The catalytic domain of a resolvase/invertase-type recombinase from Eubacteriales presents a mixed chemical problem: a helical patch of aromatic and aliphatic side chains, bordered by charged residues and loops. A binder must cover the nonpolar surface while accommodating the polar groups around it.

The target sequence is: MVVSGRINRVGFYARMNYTRRNYSQYLPIAEELLNKRFGEKNWDMKVFYEIASGVNPGREQFIRLKAEIESGKIDTVATIKATTIARDWQQFVGFMELCEKHSVPVICVDDSEDAQGQYDVIRQFRQEYFGEGGRA

The starting design is a 71-residue minibinder: SEELIKLAASMKYMNIDEAIKALKEYLKKVKDPEERKFVKKLIESVEKLKKKGGFRQYKHFAMDVASRLAQ

Here is the predicted structure of the unmutated complex.
Amino acid sequence: MVVSGRINRVGFYARMNYTRRNYSQYLPIAEELLNKRFGEKNWDMKVFYEIASGVNPGREQFIRLKAEIESGKIDTVATIKATTIARDWQQFVGFMELCEKHSVPVICVDDSEDAQGQYDVIRQFRQEYFGEGGRA
Amino acid sequence: SEELIKLAASMKYMNIDEAIKALKEYLKKVKDPEERKFVKKLIESVEKLKKKGGFRQYKHFAMDVASRLAQ
């Protein structure tokens, strides 16, 4: 927790490839995780939901989420899994870098793909052995 | 070393389990302390990616490592 007792403003990003999918089944799980992390009355959630391809960089809600992170309106990102964020490598890394720049942790409801963990492993290795910007 | 550069370049053609196995076999032959440290950390990183479901990200990580070693 960056500031004790403050309301954590959570952006929940959900993306589906098909209109018939329902992200609401993930909300109780996300709420339980947020309650454990911040306390029941210490967070508030805004949902960024869309039907879009994970490789499309023009995803409206994805763009809005990034803009709100950049403007300091989001303290934590919650999402379903790593591929919900993006199926494109550059979009995934770019999003995680944006979150890191603004000290915004990313929590995945489905732990089969731990986005923050994957990013941390890759970044730590690159930083330790190649430096940011990298040379051998 | 040239052998490490070649191994890293070949990792993109392997699944993650094959890569871990190949790196562990290579580690058995490495005597240089700094190279041993690098290879051990690379193995640990790939194992952590596997544990965190990063089978897709593994390929990109492998290509990035190979590219930077070749520089």

The binder meets the site mainly through helices 3 and 4. Each mutant is compared with the template, meaning the best design so far. All structures and outcomes described here are computed predictions, with no experimental test behind them.

The first mutant changes binder Arg56 to His in helix 4, where the arginine only grazes target Thr83 and Arg87. It outperforms the starting design in silico and becomes the template. His56 hydrogen-bonds to the backbone of target Arg87, although binder Lys52 loses contact with target Val121. A compact, largely neutral ring probably suits this spot better than a second positive charge.

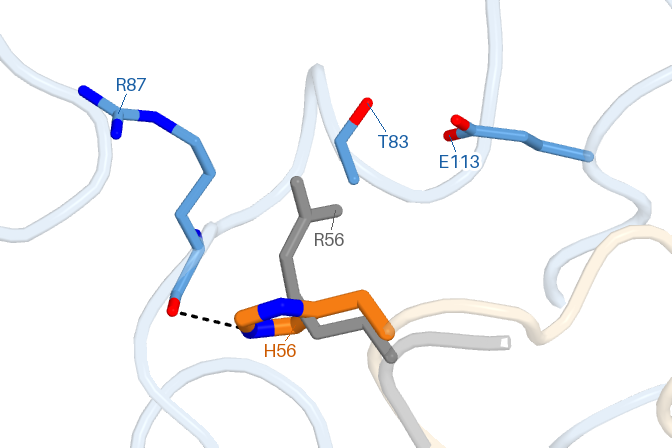
Binder Arg56 to His, with the old side chain in gray, the new one in orange, and target Thr83, Arg87 and Glu113 in blue. Each close-up shows one of several predicted models, with close polar atoms joined by dashes; the description keeps to bonds found in a majority of the models.

In helix 3, binder Lys41 to His replaces a residue that rests on target Phe125 and forms a salt bridge with Glu128. Computed binding is essentially unchanged, so the template keeps lysine. The histidine instead contacts and hydrogen-bonds to target Tyr129, apparently an even trade.

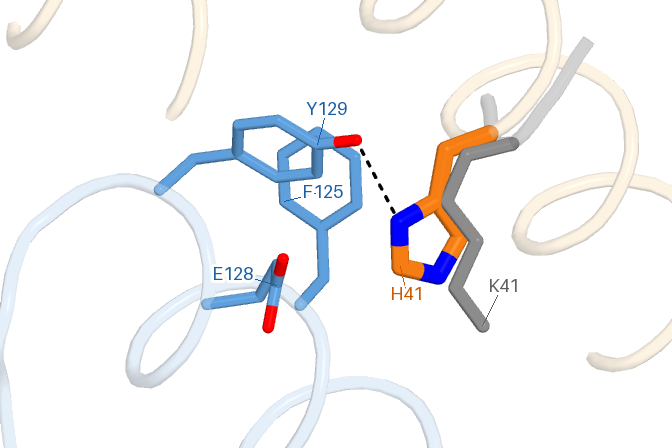
Binder Lys41 to His, with target Phe125, Glu128 and Tyr129.

Binder Gly53 to His adds a side chain in the loop between the two helices, where the glycine backbone hydrogen-bonds to target Gln118. The mutant underperforms in silico and is dropped. It cannot be placed reliably on the target, so contacts offer no explanation, though the turn may need glycine's small size or backbone freedom.

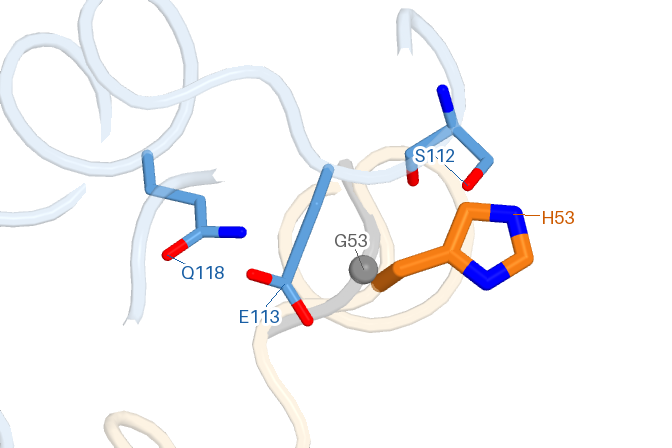
Binder Gly53 to His, with target Ser112, Glu113 and Gln118.

Binder Leu49 to Ser alters a helix 3 residue that lies against target Gln118, Val121 and Ile122. Computed binding goes down sharply, and leucine stays. No dependable bound structure emerges. A small, polar serine presumably cannot cover the aliphatic surface that leucine buries.

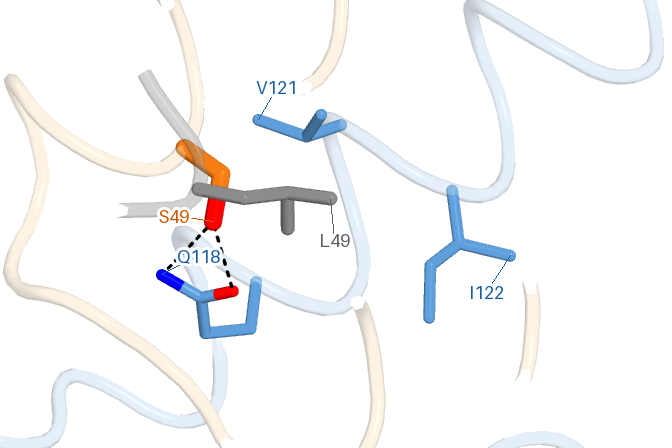
Binder Leu49 to Ser, with target Gln118, Val121 and Ile122.

Binder Arg68 to Lys exchanges one cation for another in helix 4. The arginine touches target Phe130 and pairs with Glu132, while lying near the like charge of Arg126. The mutant is level with the template in silico and is not adopted. Lysine retains the Phe130 contact, the salt bridge and the nearby repulsion, suggesting that the guanidinium group adds little of its own.

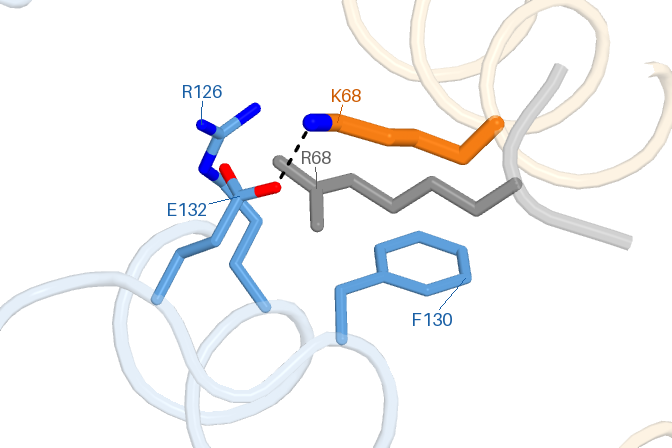
Binder Arg68 to Lys, with target Arg126, Phe130 and Glu132.

Binder Gln57 to Asn shortens a helix 4 side chain that sits against target Phe92. Computed binding goes up markedly, and this mutant becomes the template. Asn57 keeps that contact and adds a hydrogen bond to target Gln118. Removing one methylene seems to put the amide at a suitable distance from its partner, with less flexibility to lose on binding.

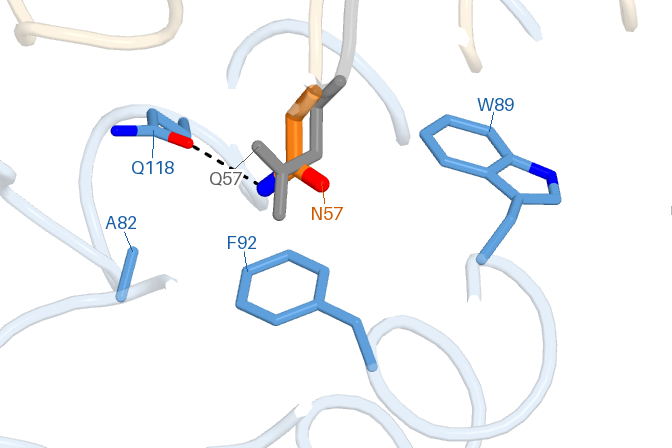
Binder Gln57 to Asn, with target Trp89, Phe92 and Gln118.

At the end of helix 3, binder Lys52 to Tyr replaces a residue that contacts target Asp114, Gly117 and Gln118. The lysine forms a salt bridge with Asp114, and its backbone hydrogen-bonds to Gln118 and to the Asp114 backbone. The mutant outperforms the template in silico and takes its place. Tyr52 preserves the packing and both backbone bonds, and also reaches target Val121. The broader nonpolar coverage likely outweighs losing the salt bridge and the bond from binder Gly53 to target Gln118.

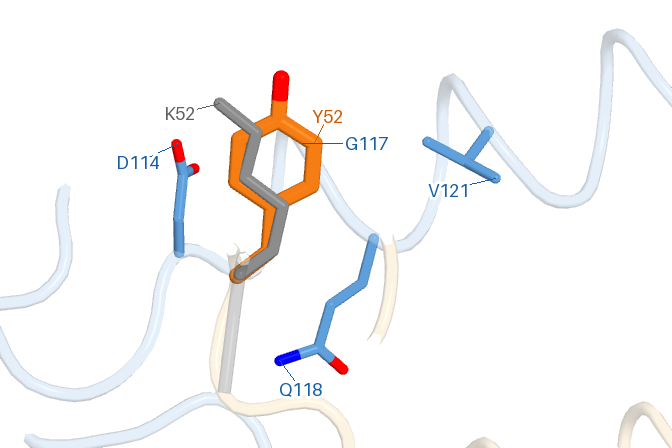
Binder Lys52 to Tyr, with target Asp114, Gly117, Gln118 and Val121.

Binder Tyr52 to Ala then trims the residue spanning target Asp114, Gly117, Gln118 and Val121. Computed binding goes down, so tyrosine is retained. Alanine keeps the backbone bonds but no longer packs against Asp114 or Val121, and binder Leu49 and Phe61 both lose target Ile122. The larger side chain may therefore help seat its neighbours as well.

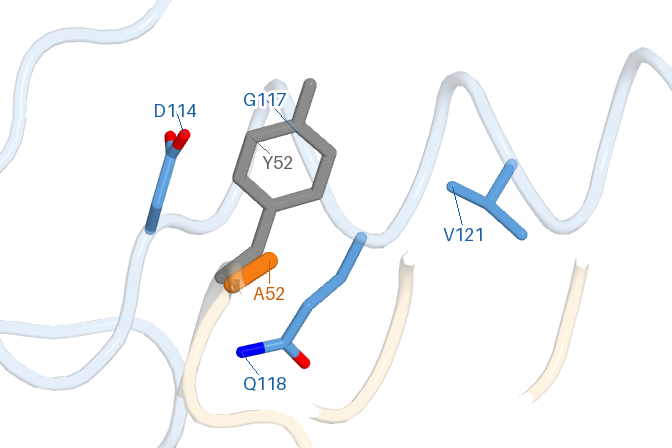
Binder Tyr52 to Ala, with target Asp114, Gly117, Gln118 and Val121.

The next mutant combines binder Lys37 to Met, Phe38 to Gln, Leu49 to Thr and Tyr52 to Gln. Lys37 only brushes target Tyr129, Phe38 meets target Phe125, Tyr129 and Phe130, and Leu49 and Tyr52 share the surface around target Gln118 and Val121. The combination underperforms by a wide margin in silico and is discarded. Its bound arrangement is uncertain. Making three large, mostly hydrophobic contact residues polar is a plausible cause, but no single mutation can be blamed.

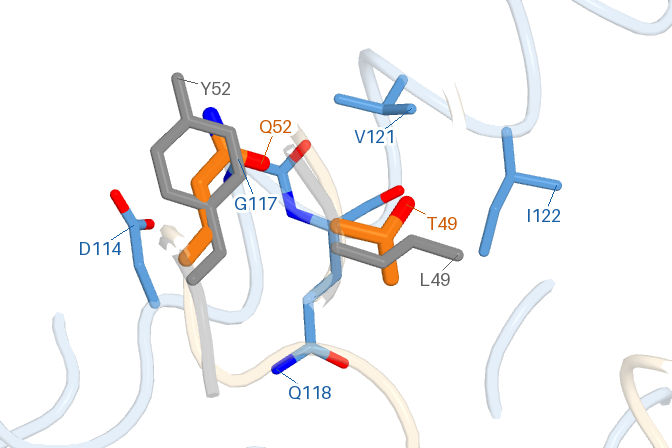
Binder Tyr52 to Gln and Leu49 to Thr, laid onto the template's pose, with target Asp114, Gly117, Gln118, Val121 and Ile122.

Binder Gly53 to Asn revisits the loop, where glycine now only skims target Ser112, Glu113 and Gln118. Computed binding goes down steeply, and the template stands. Asn53 contacts Ser112 and Glu113 and hydrogen-bonds to the Ser112 backbone, but binder His56 loses a hydrogen bond to target Arg87. As with histidine, a side chain here may distort the turn at a cost that new contacts cannot repay.

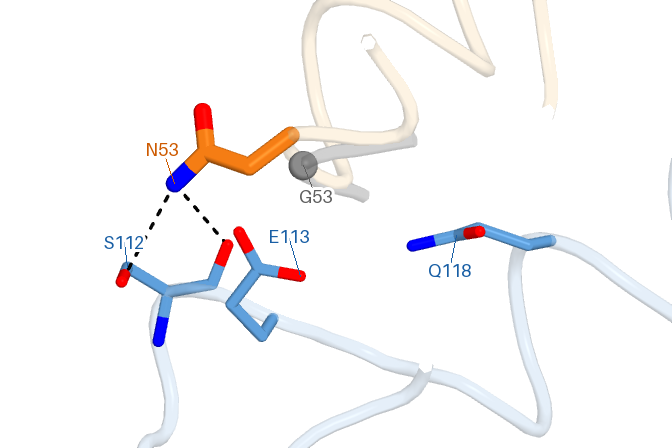
Binder Gly53 to Asn, with target Ser112, Glu113 and Gln118.

Another mutant carries binder Phe38 to Met, Ser45 to Glu, Tyr52 to Ile and His56 to Phe. Phe38 lies on the target's aromatic cluster, Ser45 lightly touches target Val121 and Phe125, Tyr52 reaches from target Asp114 to Val121, and His56 contacts target Thr83 and hydrogen-bonds to Arg87. In silico it underperforms heavily and is set aside. No reliable complex is predicted. Phenylalanine cannot make histidine's side-chain hydrogen bonds, and glutamate would bring charge to a nonpolar surface, but these possible causes cannot be separated.

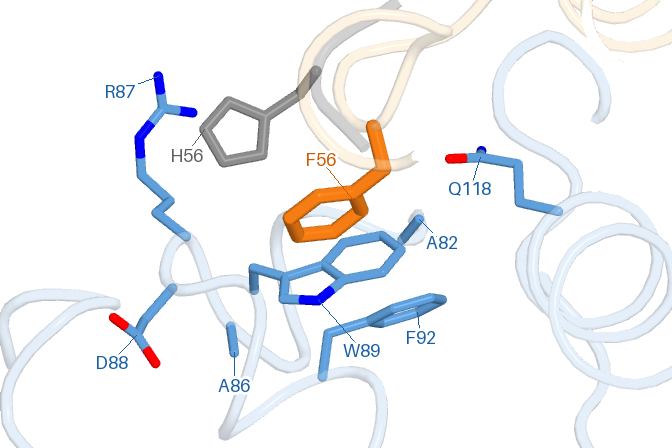
Binder His56 to Phe, with target residues including Arg87, Trp89, Phe92 and Gln118.

Binder Phe61 to Val removes a helix 4 ring that bridges target Ile122 and Phe125. Computed binding goes down, and phenylalanine remains. Val61 touches target Trp89 and Ile122 but misses Phe125. Binder Ser45 gains contact with that ring, while binder Asn57 loses target Phe92, suggesting that the interface shifts around a residue too small for the space.

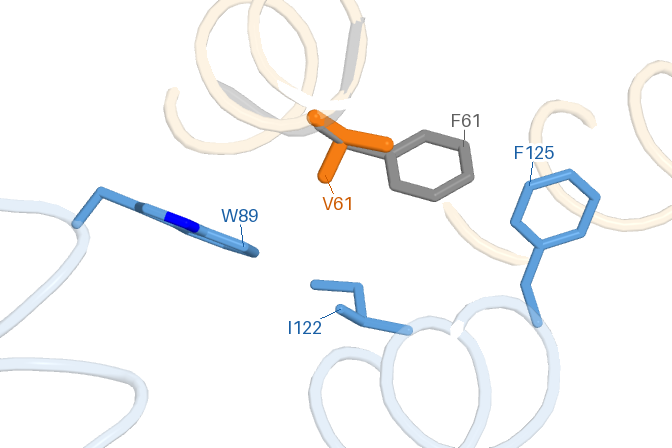
Binder Phe61 to Val, with target Trp89, Ile122 and Phe125.

Binder Leu42 to Phe enlarges a helix 3 side chain that leans on target Phe125. There is no appreciable change in computed binding, and leucine is kept. Phe42 reaches only the same partner, so either hydrophobic side chain appears sufficient.

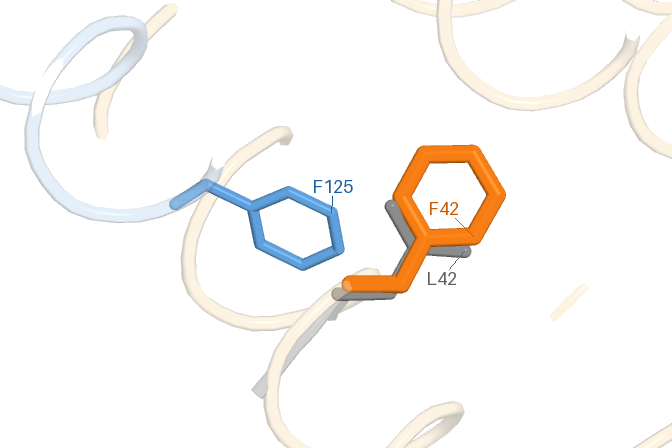
Binder Leu42 to Phe, with target Phe125.

Binder Leu42 to Ile, Gly54 to Ala, His56 to Tyr and Phe61 to Leu are made together. In the template, Leu42 touches target Phe125, Gly54 grazes target Gln118, His56 engages target Thr83 and Arg87, and Phe61 covers target Ile122 and Phe125. The mutant strongly underperforms in silico and is rejected. Ile42 holds Phe125 and Ala54 meets Gln118, but Tyr56 finds no stable partner, Leu61 loses Ile122, and binder Val65 leaves target Phe130. The lost hydrogen bonds and thinner packing may both contribute.

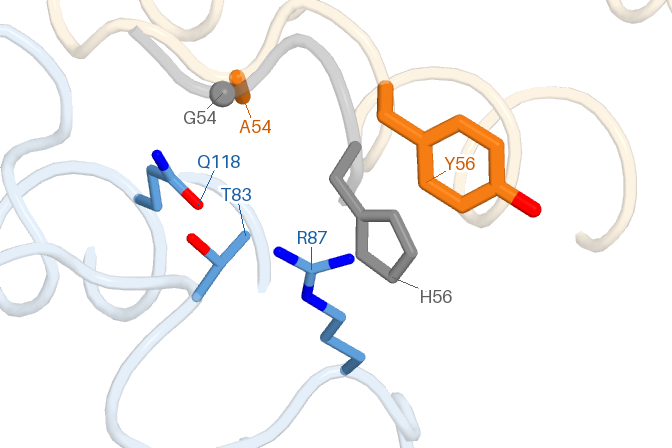
Binder His56 to Tyr and Gly54 to Ala, with target Thr83, Arg87 and Gln118.

A further mutant joins binder Glu34 to Lys, Phe38 to Met, Lys41 to His and Asp64 to Tyr. Glu34 has no lasting target contact, and Phe38 touches target Phe125, Tyr129 and Phe130. Lys41 lies on target Phe125 and Tyr129 and pairs with Glu128, while Asp64 pairs with target Arg126. Computed binding goes up, and all four mutations enter the template.

Lys34 still has no steady partner, and Met38 keeps only Tyr129. His41 contacts target Phe125, Glu128 and Tyr129, hydrogen-bonding to the tyrosine, and Tyr64 spreads over target Trp89, Arg126 and Phe130. Binder Phe61 gains Trp89 and binder Leu69 gains Phe130, whereas binder Asn57 loses Trp89 and binder His56 gives up a hydrogen bond to target Arg87. Wider aromatic packing may more than replace the salt bridges. No mutation can be credited individually, and His41 alone made little difference on an earlier template.

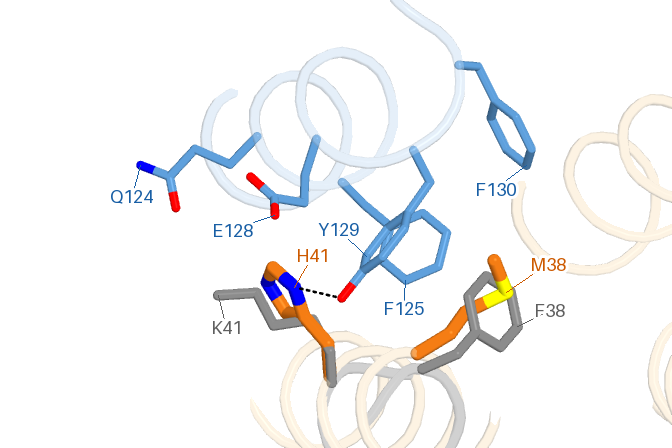
Binder Lys41 to His and Phe38 to Met, with target Phe125, Glu128, Tyr129 and Phe130.

Binder His41 to Ile replaces the ring that contacts target Phe125, Glu128 and Tyr129 and hydrogen-bonds to Tyr129. The mutant underperforms in silico, leaving histidine in place. Isoleucine touches the same residues without the hydrogen bond, while binder Ser45 gains target Phe125 and binder Phe61 loses target Ile122. Since lysine and histidine performed alike earlier, this position probably benefits from combining packing with a polar interaction.

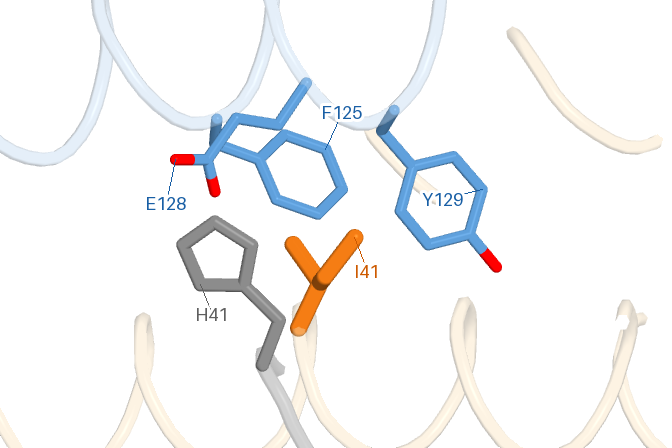
Binder His41 to Ile, with target Phe125, Glu128 and Tyr129.

The best design overall carries Glu34 to Lys, Phe38 to Met, Lys41 to His, Lys52 to Tyr, Arg56 to His, Gln57 to Asn and Asp64 to Tyr. It far outperforms the starting design in silico, and its interface is predicted with confidence.

Its sequence is: SEELIKLAASMKYMNIDEAIKALKEYLKKVKDPKERKMVKHLIESVEKLKKYGGFHNYKHFAMYVASRLAQ

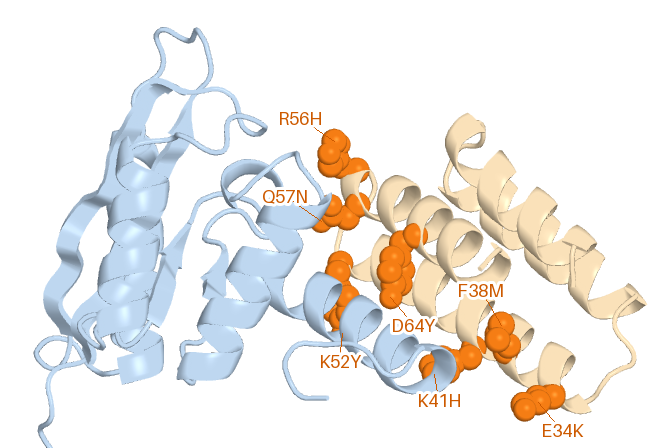
The final complex, with the target in pale blue, the binder in pale orange, and side chains that differ from the start as orange spheres.

For this target, the predictions favor a well-filled hydrophobic centre: binder Leu49 and Phe61 over target Val121, Ile122 and Phe125, extended by a broad side chain such as tyrosine at binder position 52. Around it they favor compact hydrogen-bonding residues, with binder Asn57 facing target Gln118, His56 facing the target Arg87 backbone, and His41 facing target Tyr129. Binder Tyr64 against target Trp89 and Phe130 is supported only as part of a combination, and binder positions 42 and 68 tolerate the conservative single changes tried. The predictions disfavor shrinking binder residues 49, 52 or 61, replacing Gly53 in the turn, or making position 41 purely aliphatic. Salt bridges at the rim appear expendable when broader packing takes their place.